Scientist: The target is a putative thioesterase from Chromatiaceae, and the stretch shown may be one domain of it.
Target sequence: MPVSTQVQPDSSVGCEPFEYQFRVALHDTDAARRLFFGHLFRHLHDAYELWMEALGFPVDMLIREGEILLPLIHAEADYRAPMHHGERIRVQLALSQREATRFTLAYRCLNDSNKLAATGLTRHCCIDPKRQKPISLPKTLAQALECRAVHRTTTGDPFDER
Starting design, a 92-residue minibinder: GSAAEREARLRSYVDAFESMLDLQELVAGGEPSDEVVAEVRFRTRAEAAASFIRQLGLDVELTDDRRVRITLSLFRNGTFRLEFDQVPADEQ

The two are predicted to dock like this:
């Protein structure tokens, strides 16, 4: 089947998911020197923005142009192990599912010991900002998502839980 | 006062959610499929929660008819889950 579509420019044929890294900074932590749970989503969003930019759809440009918006309609994170101040966390991001007006991203957060410390999932809906109603993903974006899709299994992750 | 009452109720929910700050100290690892031992849930209009949603770093386009549901679930093994749903006002 197709090779992974999560590739860096000039990288080898894409077998690896898109990856973003951050260091747990002091300002990210609570009194126990661990990443405050609310701040995880900020880092997941940074990963999402970089991923969208790599697809050719910088989020700041989408908002400024105002022809579509891609708001979150669902977000979740499972916190499985603490992420300590000073740790470098690797956030792996992949497309989990795509529908006509929506797409779902999955996130894996690995700590310094290569342990899965958290998982995330976000679902984004394409809307017409003037009508505030769902519309189909633009064909260029849908094609970009298809070209960048990582290995998906039908047994893996059905994101349509509604 | 319904506007002031809505804001006060929202702030109370946000304060309760933030008081779960110590949940990270309870995270022991493992699967999130364990029993739920505590749950904080609130539902309000998206614009009434906009400041809190922004503090979480969530990219949410607020709409007139939308509600948001935010749920924090603590499991017996110390793991927890944060969920956010933007739902239609009519709850169909």
């Amino acid at each position: 089947m197709p090779v992974s579509t999560q590739v860096q420019p000039d990288s080898s044929v894409g077998c690896e998911p898109f990856e973003y890294q951050f260091r747990v900074a002091l300002h990210d932590t609570d009194a126990a020197r661990r990443l405050f749970f609310g701040h995880l989503f900020r880092h997941l969003h940074d990963a999402y923005e970089l991923w969208m930019e790599a697809l050719g759809f910088p989020v700041d440009m989408l908002i400024r142009e105002g022809e579509i918006l891609l708001p979150l309609i669902h977000a979740e994170a499972d916190y499985r192990a603490p992420m300590h101040h000073g740790e470098r966390i690797r956030v792996q991001l992949a497309l989990s599912q795509r529908e006509a007006t929506r797409f779902t991203l999955a996130y894996r957060c690995l700590n310094d010991s290569n342990k899965l410390a958290a998982t995330g999932l976000t679902r984004h809906c394409c809307i017409d900002p003037k009508r505030q109603k769902p519309i189909s993903l633009p064909k260029t974006l849908a094609q970009a998502l298809e070209c960048r899709a990582v290995h998906r299994t039908t047994t893996g992750d059905p994101f349509d839980e509604r | 006062g319904s506007a002031a009452e809505r804001e006060a109720r929202l702030r109370s929910y946000v304060d309760a959610f933030e008081s779960m700050l110590d949940l990270q100290e309870l995270v022991a690892g493992g699967e999130p499929s364990d029993e739920v031992v505590a749950e904080v849930r609130f539902r309000t209009r998206a614009e009434a929660a906009a400041s809190f949603i922004r503090q979480l770093g969530l990219d949410v386009e607020l709409t007139d008819d939308r509600r948001v549901r935010i749920t924090l679930s603590l499991f017996r093994n110390g793991t927890f889950r944060l969920e956010f749903d933007q739902v239609p006002a009519d709850e169909q």
Every structure and every binding effect discussed here is computed; none has been measured.

Scientist: Take D59H + F80E first. D59 is in a binder loop and F80 is in the binder's strand 3. True or false: compared with the parent, this variant changes binding to the target very little?

Colleague: False; binding is predicted to deteriorate by a large margin. In the parent, D59 rests against the target's H45 and pairs backbone to backbone with its L72. F80 lies against the target's F37 and Y79, with a backbone pairing to Y79. The variant's modelled placement can't be trusted, so its new contacts are unreadable. One likely factor is that F80E puts a charge where an aromatic ring met two others, but D59H changed too, so the blame can't be divided. The parent stays as it was.

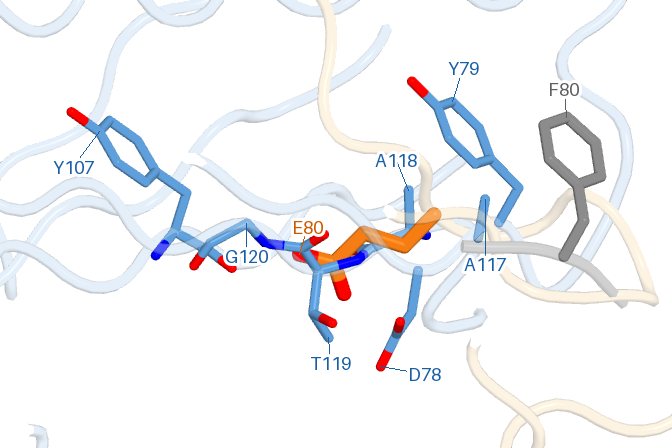
F80E laid onto the earlier design's pose, with the old side chain in gray, the new one in orange and target residues, including D78 and Y79, in blue. Throughout, dashed lines are the polar contacts of just the one model drawn; the discussion ignores those that don't recur across predictions.

Scientist: Now F75N + F80E. F75 is in strand 2 of the binder. How would you summarise the binding consequence?

Colleague: Reduced binding, by prediction. F75 has no lasting contact with the target in the parent, so the contacts give no direct reason for F75N to matter at the interface. F80 again gives up its place beside the target's F37 and Y79. The model doesn't settle on a dependable pose, so what N75 and E80 do is unknown. The loss fits a charge being unwelcome beside those aromatic rings, though a fault inside the binder from F75N can't be excluded. The parent is kept.

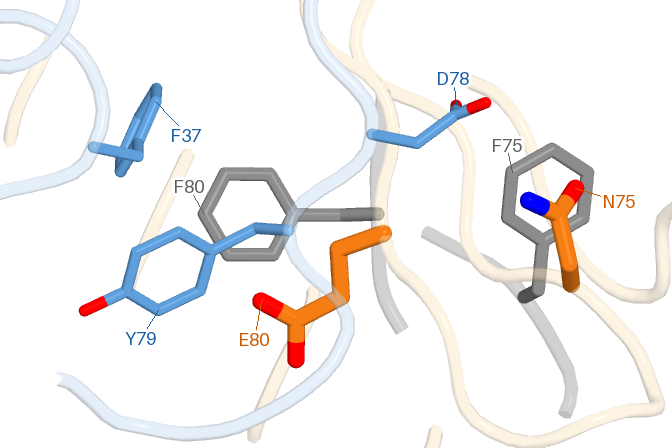
F80E and F75N, with target residues F37, D78 and Y79 drawn.

Scientist: Next is E25G + Q86S, one swap in a loop and one near the end of strand 3. Does this make the design a weaker binder of the target?

Colleague: Not weaker, just about equivalent in the predictions. E25 only grazes the target's A32 and R34, and G25 has no steady contact. Q86 uses its side chain to hydrogen-bond to the backbone of the target's L72, and it also pairs with I73 through its backbone. S86 keeps the I73 pairing but loses the side-chain bond. Elsewhere, binder R81 gains a salt bridge with target E76 and F84 settles against F41, while D59 and E61 lose their packing on H45 and L69. These gains and losses may roughly cancel. Neither swap is carried forward.

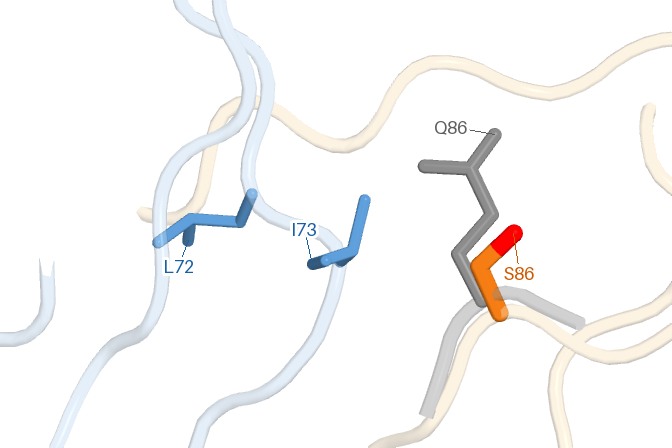
Q86S, with target residues L72 and I73 drawn.

Scientist: I'm curious whether F17R + L58H leaves the target bound more firmly than the parent does. F17 is in helix 1 and L58 is in a loop.

Colleague: No, less firmly, according to the predictions. F17 has no steady target contact beforehand, whereas L58 is buried against the target's F41 and L72. The variant gives no reliable pose, so the new contacts of R17 and H58 stay unknown. Histidine is more polar than leucine, which may suit that greasy patch poorly, but F17R came along with it and could share the blame. The parent doesn't change.

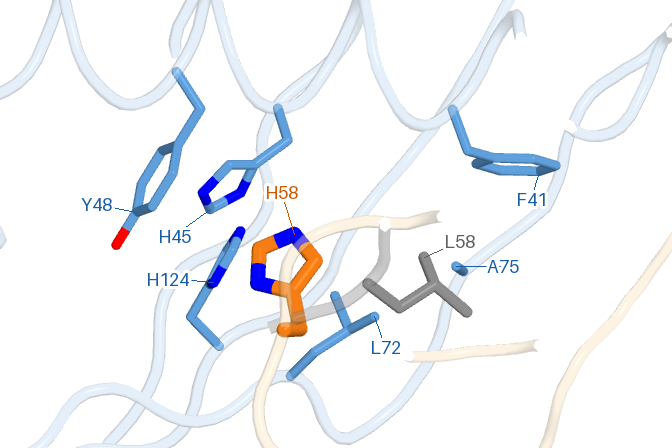
L58H, with target residues including F41, L72 and A75 drawn.

Scientist: Relative to the parent, is Q24M + P32Y a tighter or a looser binder? Both positions are in loops.

Colleague: Looser, as modelled. Q24 makes no lasting contact with the target in the parent, while P32 sits against the target's D78. Where M24 and Y32 end up can't be read with any confidence. Tyrosine is much bulkier than proline, so it may not fit the space beside D78, but the pair was only tried together. Both swaps are dropped.

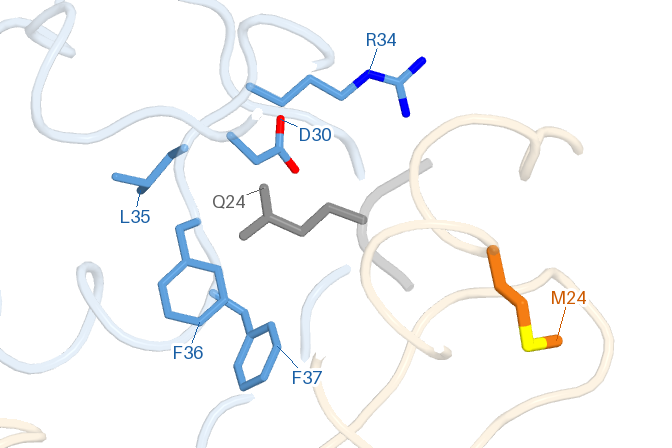
Q24M laid onto the earlier design's pose, with target residues including R34, F36 and F37 drawn.

Scientist: Does L82Y + Q86S compromise binding? Both are in strand 3, and Q86S has already appeared beside E25G.

Colleague: No, it's an improvement, and a large one by prediction. Y82 keeps what L82 had: packing against the target's F37 and F41 and a backbone pairing with A77. S86 keeps its backbone pairing with I73 and its contact there, without the side-chain bond to L72. Binder E61 gains a backbone pairing with L72, E83 reaches H74 and F84 rests on F41, while D59 and E61 lose contacts with H45 and L69. An aromatic ring suits the two target phenylalanines, a plausible source of the gain. Q86S was about neutral with E25G, which points towards L82Y without proving it. Both swaps are carried forward, so the parent now has Y82 and S86.

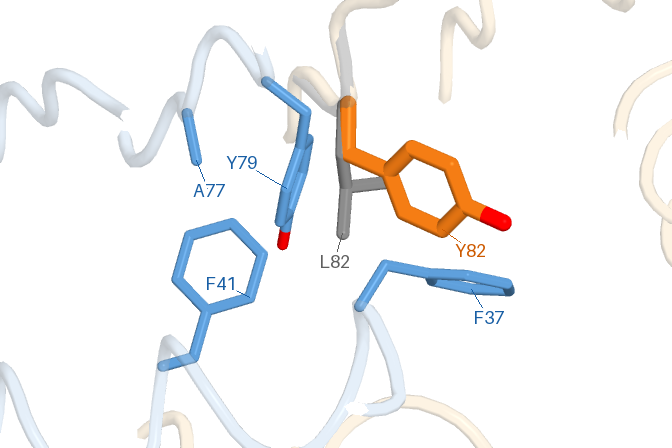
L82Y, with target residues F37, F41, A77 and Y79 drawn.

Scientist: True or false: against this new parent, D59H + D85E changes binding very little? One is in the loop, the other in strand 3.

Colleague: False; binding is predicted to deteriorate badly. D59 had a backbone pairing with the target's L72, and D85 had a hydrogen bond to H74. H59 and E85 keep neither, and the whole pose shifts. Binder E61 also loses its pairing with L72 and its contact with I127, and T63 comes away from Q132. Glutamate carries the same charge as aspartate but is longer, so D85E may place that charge badly; the shift in pose hides which swap matters more. The parent stands.

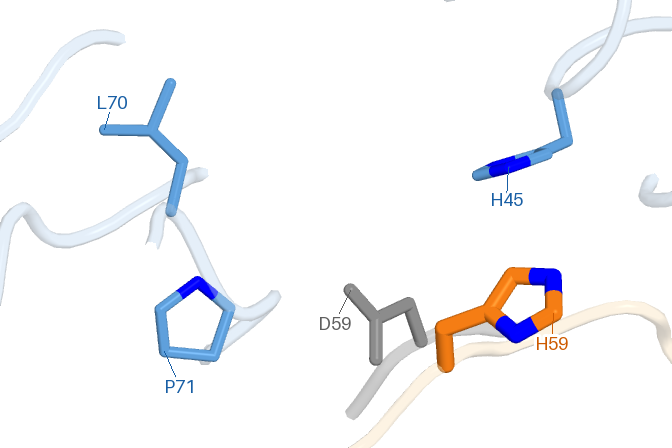
D59H, with target residues H45, L70 and P71 drawn.

Scientist: Summarise the consequence of E31D + F80Y for me. E31 is in a loop, and F80Y keeps a ring in strand 3.

Colleague: Much reduced binding, by prediction. E31 forms a salt bridge with the target's R80, and F80 has its packing on F37 and Y79 plus the backbone pairing with Y79. In the variant the binder takes up a different pose, and neither D31 nor Y80 has a steady target contact. Aspartate is shorter than glutamate and may not reach R80 as well, yet tyrosine also adds a polar group at position 80. The two effects can't be separated. The parent is retained.

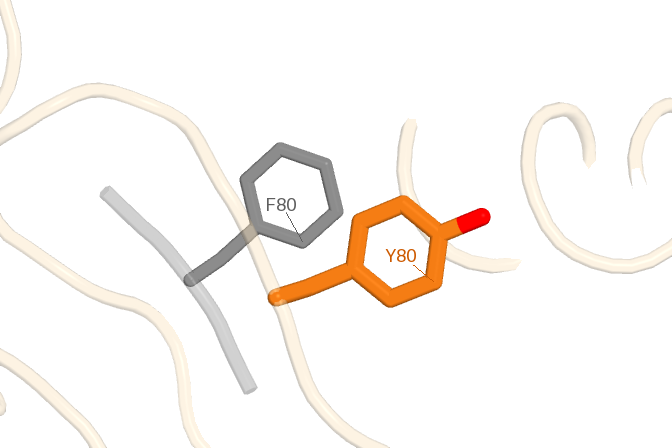
F80Y, with the old binder laid onto the new pose and no target residue close enough to be drawn.

Scientist: Would V60A + E83W make this a weaker binder of the target? V60 is a loop residue and E83 is in strand 3.

Colleague: Yes, a much weaker one in the predictions. V60 sits against the target's L72. E83 touches H74 and E76, although its negative charge lies close to the like charge of E76. E83W removes that clash of charges, yet the variant as a whole still falls far behind. No trustworthy pose emerges to show why. Both swaps alter side-chain size, one downwards and one sharply upwards, which may upset the fit. Neither is kept.

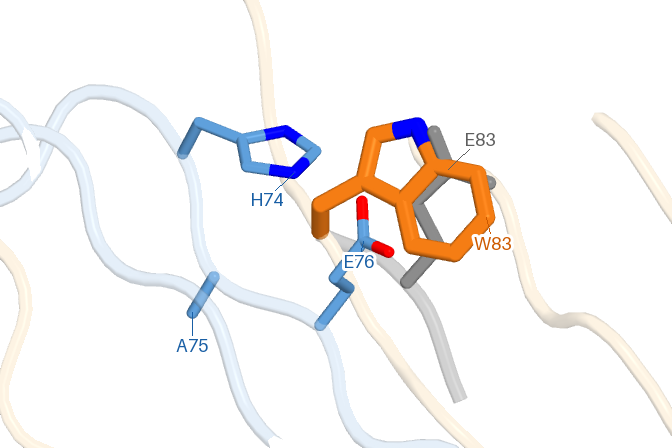
E83W laid onto the earlier design's pose, with target residues H74, A75 and E76 drawn.

Scientist: And Y82E + S86P, which revisits both of the strand 3 positions changed earlier: does it hold the target more firmly than the parent does?

Colleague: No, far less firmly, as predicted. Y82 had its ring against the target's F37 and F41 and a backbone pairing with A77, while S86 paired with I73. The binder moves to a different pose, where E82 and P86 make no steady contact with the target. Glutamate brings charge to a spot facing two phenylalanines, a probable handicap, but proline arrived at the same time. The parent remains in place.

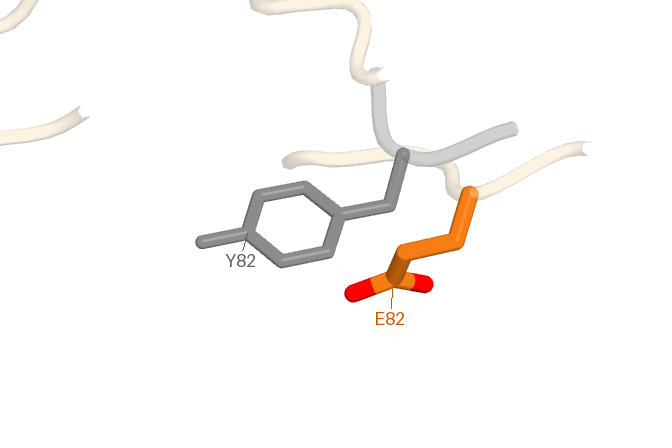
Y82E, with the old binder laid onto the new pose and no target residue close enough to be drawn.

Scientist: Is L58M + R81S tighter or looser than the parent? That is a loop position and a strand 3 position.

Colleague: Looser, and by a wide margin in the predictions. L58 nestles among the target's F41, L72 and A75, and R81 forms a salt bridge with D78. The new pose is too uncertain to show what M58 and S81 do. Serine has no charge to offer D78, which may account for part of the loss; methionine is still greasy, so its share is harder to judge. Both swaps are discarded.

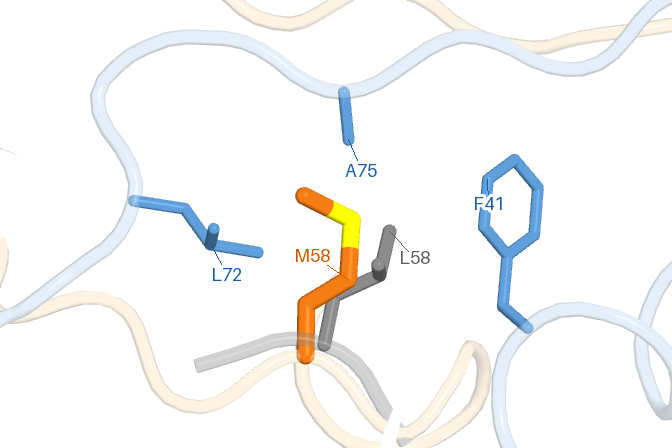
L58M laid onto the earlier design's pose, with target residues F41, L72 and A75 drawn.

Scientist: Does Q55R + E61L compromise binding? Q55 is in helix 2, and E61 is in the loop that follows it.

Colleague: No, it's a plain improvement by prediction. R55 does what Q55 did, using its backbone to hydrogen-bond to the target's R42. E61 lay against P71 and I127 with a backbone pairing to L72; L61 keeps all of that and adds packing on I73. A greasy side chain suits those greasy neighbours better than a charged one, which may explain the gain. The visible change is at position 61, but Q55R can't be ruled out as a contributor. Both are carried forward, so the parent now has R55, L61, Y82 and S86.

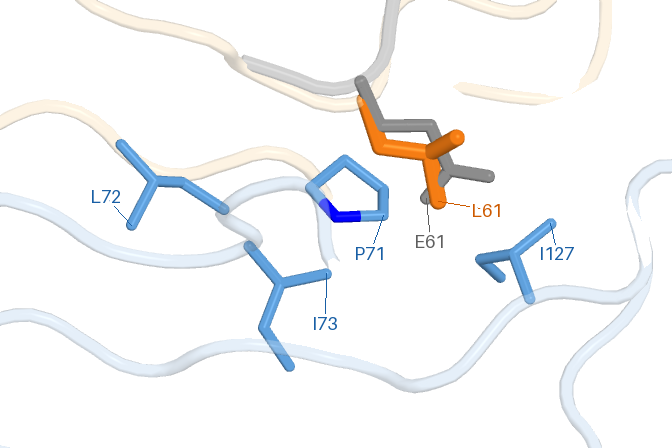
E61L, with target residues P71, L72, I73 and I127 drawn.

Scientist: True or false: L56V + F80E changes binding to the target very little? L56 is in helix 2.

Colleague: False; binding is predicted to deteriorate. L56 packs on the target's G38, and V56 only skims G38, F41 and R42. E80 keeps the backbone pairing with Y79 but loses the packing on F37 and Y79. Binder E18 and L21 also let go of F37, and L26 leaves A81, while F17 picks up F37 and T79 picks up D78. The charge at position 80 probably costs aromatic contact, with the smaller valine a possible second cause. The parent is unchanged.

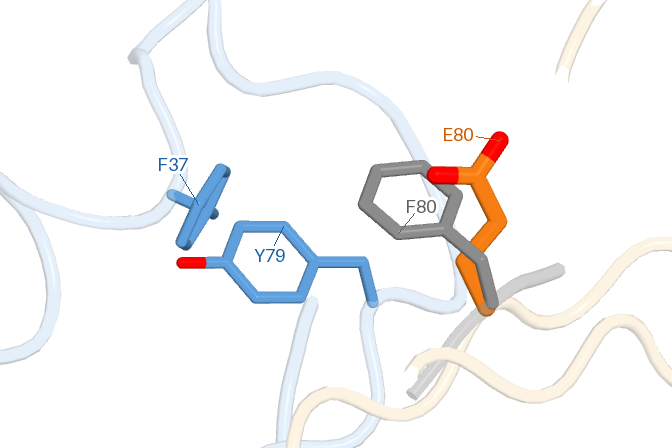
F80E, with target residues F37 and Y79 drawn.

Scientist: What about A48R + F80E? A48 is in helix 2. Summarise its binding consequence.

Colleague: Reduced binding, in the model's view. Neither A48 nor R48 has a steady contact with the target. At position 80 the backbone pairing with Y79 survives and the packing on F37 and Y79 goes. E18, L21 and L26 again lose their contacts, and binder R9 ends up near the like charge of the target's R34. F17 gains F37, and G57 gains a backbone bond to H45. The simplest inference is again a charge replacing a ring, though A48R isn't cleared. The parent is kept.

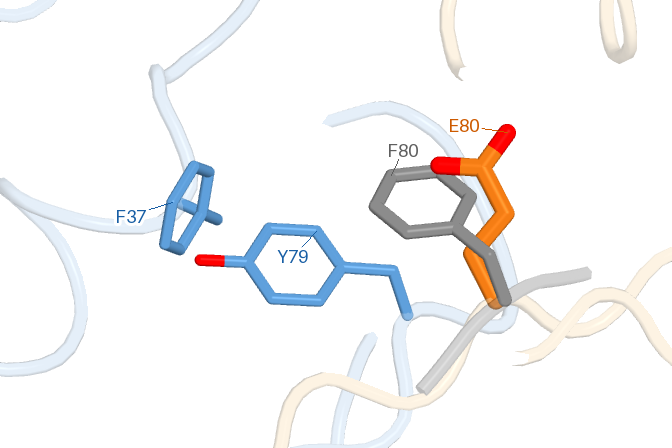
F80E, with target residues F37 and Y79 drawn.

Scientist: I wonder whether Y13M + A16S makes a weaker binder. Both are in helix 1.

Colleague: Yes, a far weaker one, by prediction. Neither position has a steady target contact before or after the swaps, so the contacts there don't explain the result. What does change is elsewhere: binder L21 loses the target's F37, and L61 loses I127. An indirect effect through the binder's own fold is possible, but nothing here demonstrates it. Both swaps are left out.

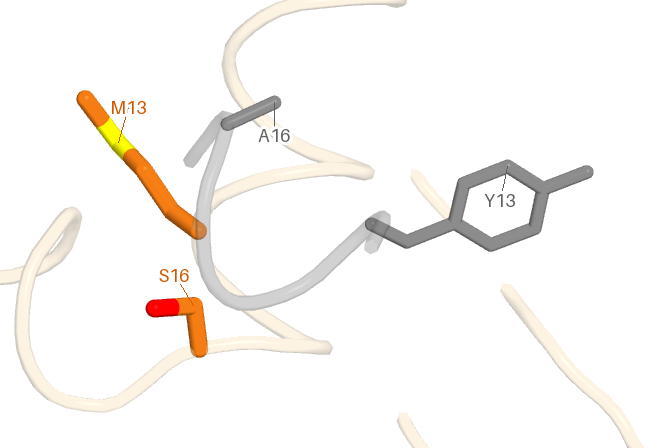
Y13M and A16S, with the old binder laid onto the new pose and no target residue close enough to be drawn.

Scientist: Does F80Q + Y82L leave the target bound more firmly than the parent does? This takes two neighbouring contacts in strand 3 together.

Colleague: No, less firmly, as computed. Q80 holds the backbone pairing with Y79 but loses the packing on F37 and Y79. L82 still touches F37 and F41 and pairs with A77, but no longer reaches Y79. E18, P32 and L58 also give up contacts with F37, D78 and A75. Less aromatic surface facing the target's rings is a reasonable explanation, shared between the two swaps. The parent holds.

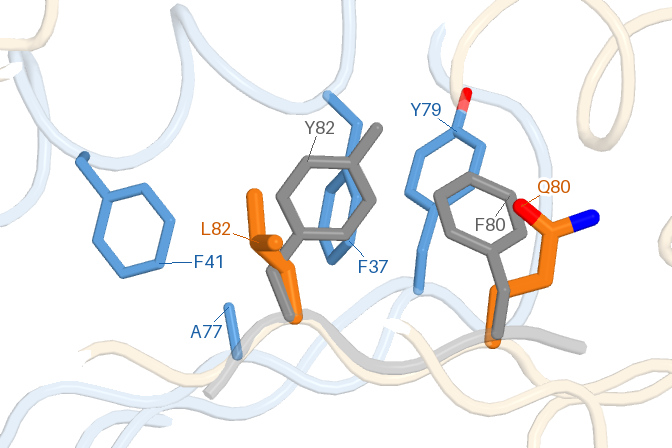
Y82L and F80Q, with target residues F37, F41, A77 and Y79 drawn.

Scientist: Is E18P + E31D tighter or looser? The first is in helix 1, the second in a loop.

Colleague: Looser, by a large predicted margin. E18 packs on the target's F37 and E31 bridges to R80; P18 and D31 have no steady contact. L21 also loses F37, and L26 loses A81 and P82, while T79 gains D78. Proline fits poorly within a helix, so E18P may disturb helix 1, but the lost salt bridge could matter as well. The parent is unchanged.

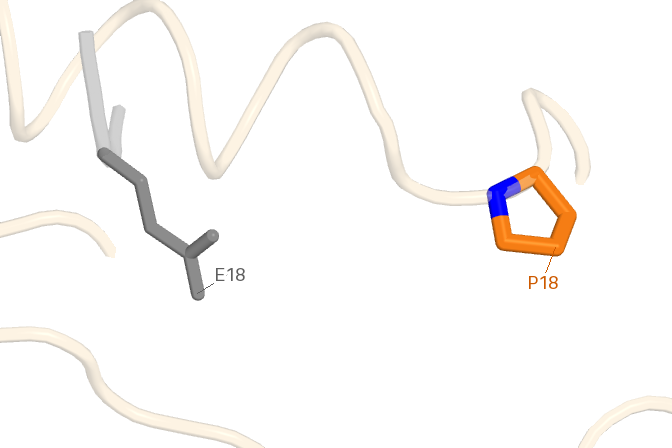
E18P, with the old binder laid onto the new pose and no target residue close enough to be drawn.

Scientist: Which design is best overall, then?

Colleague: The one with Q55R + E61L + L82Y + Q86S, predicted to bind far better than the starting design.
Final design: GSAAEREARLRSYVDAFESMLDLQELVAGGEPSDEVVAEVRFRTRAEAAASFIRRLGLDVLLTDDRRVRITLSLFRNGTFRYEFDSVPADEQ

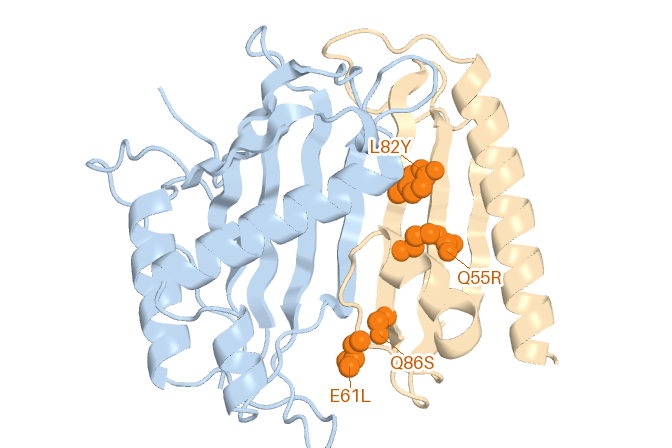
The whole final complex, with the target in pale blue, the binder in pale orange and the side chains that differ from the start as orange spheres.

Scientist: So what does this target want from a binder?

Colleague: The predictions favor a strand that pairs with the target's edge and puts aromatic rings against it. Binder strand 3 pairs by backbone with the target's I73, A75, A77 and Y79. Within it, position 80 favors phenylalanine, facing F37 and Y79: glutamate, glutamine and tyrosine all came out worse, though always beside another swap. Position 82 favors tyrosine, near F37, F41 and Y79; variants with glutamate or leucine there fell back, also in company. Position 86 seems to tolerate serine, while proline there appeared only in a poor pair.

The loop after helix 2 wants greasy side chains. Leucine at 58 meets F41, L72 and A75, and leucine at 61 meets P71, I73 and I127. Histidine or methionine at 58, and alanine at 60, featured only in losing pairs.

Charge helps where it has a partner: E31 with the target's R80, R81 with D78, and D85 with H74. Even conservative swaps at 31 and 85 sat in variants that did far worse, so length may matter as well as charge. D59 is best left alone, since both variants with histidine there dropped sharply.

What to avoid, then, is charge facing the target's aromatic patch, a proline in helix 1, and the assumption that a residue without target contacts is free to change. Y13M + A16S argues against that last one, for reasons the contacts don't reveal. Since every swap was tried with a partner, these are leanings about single positions, not proofs.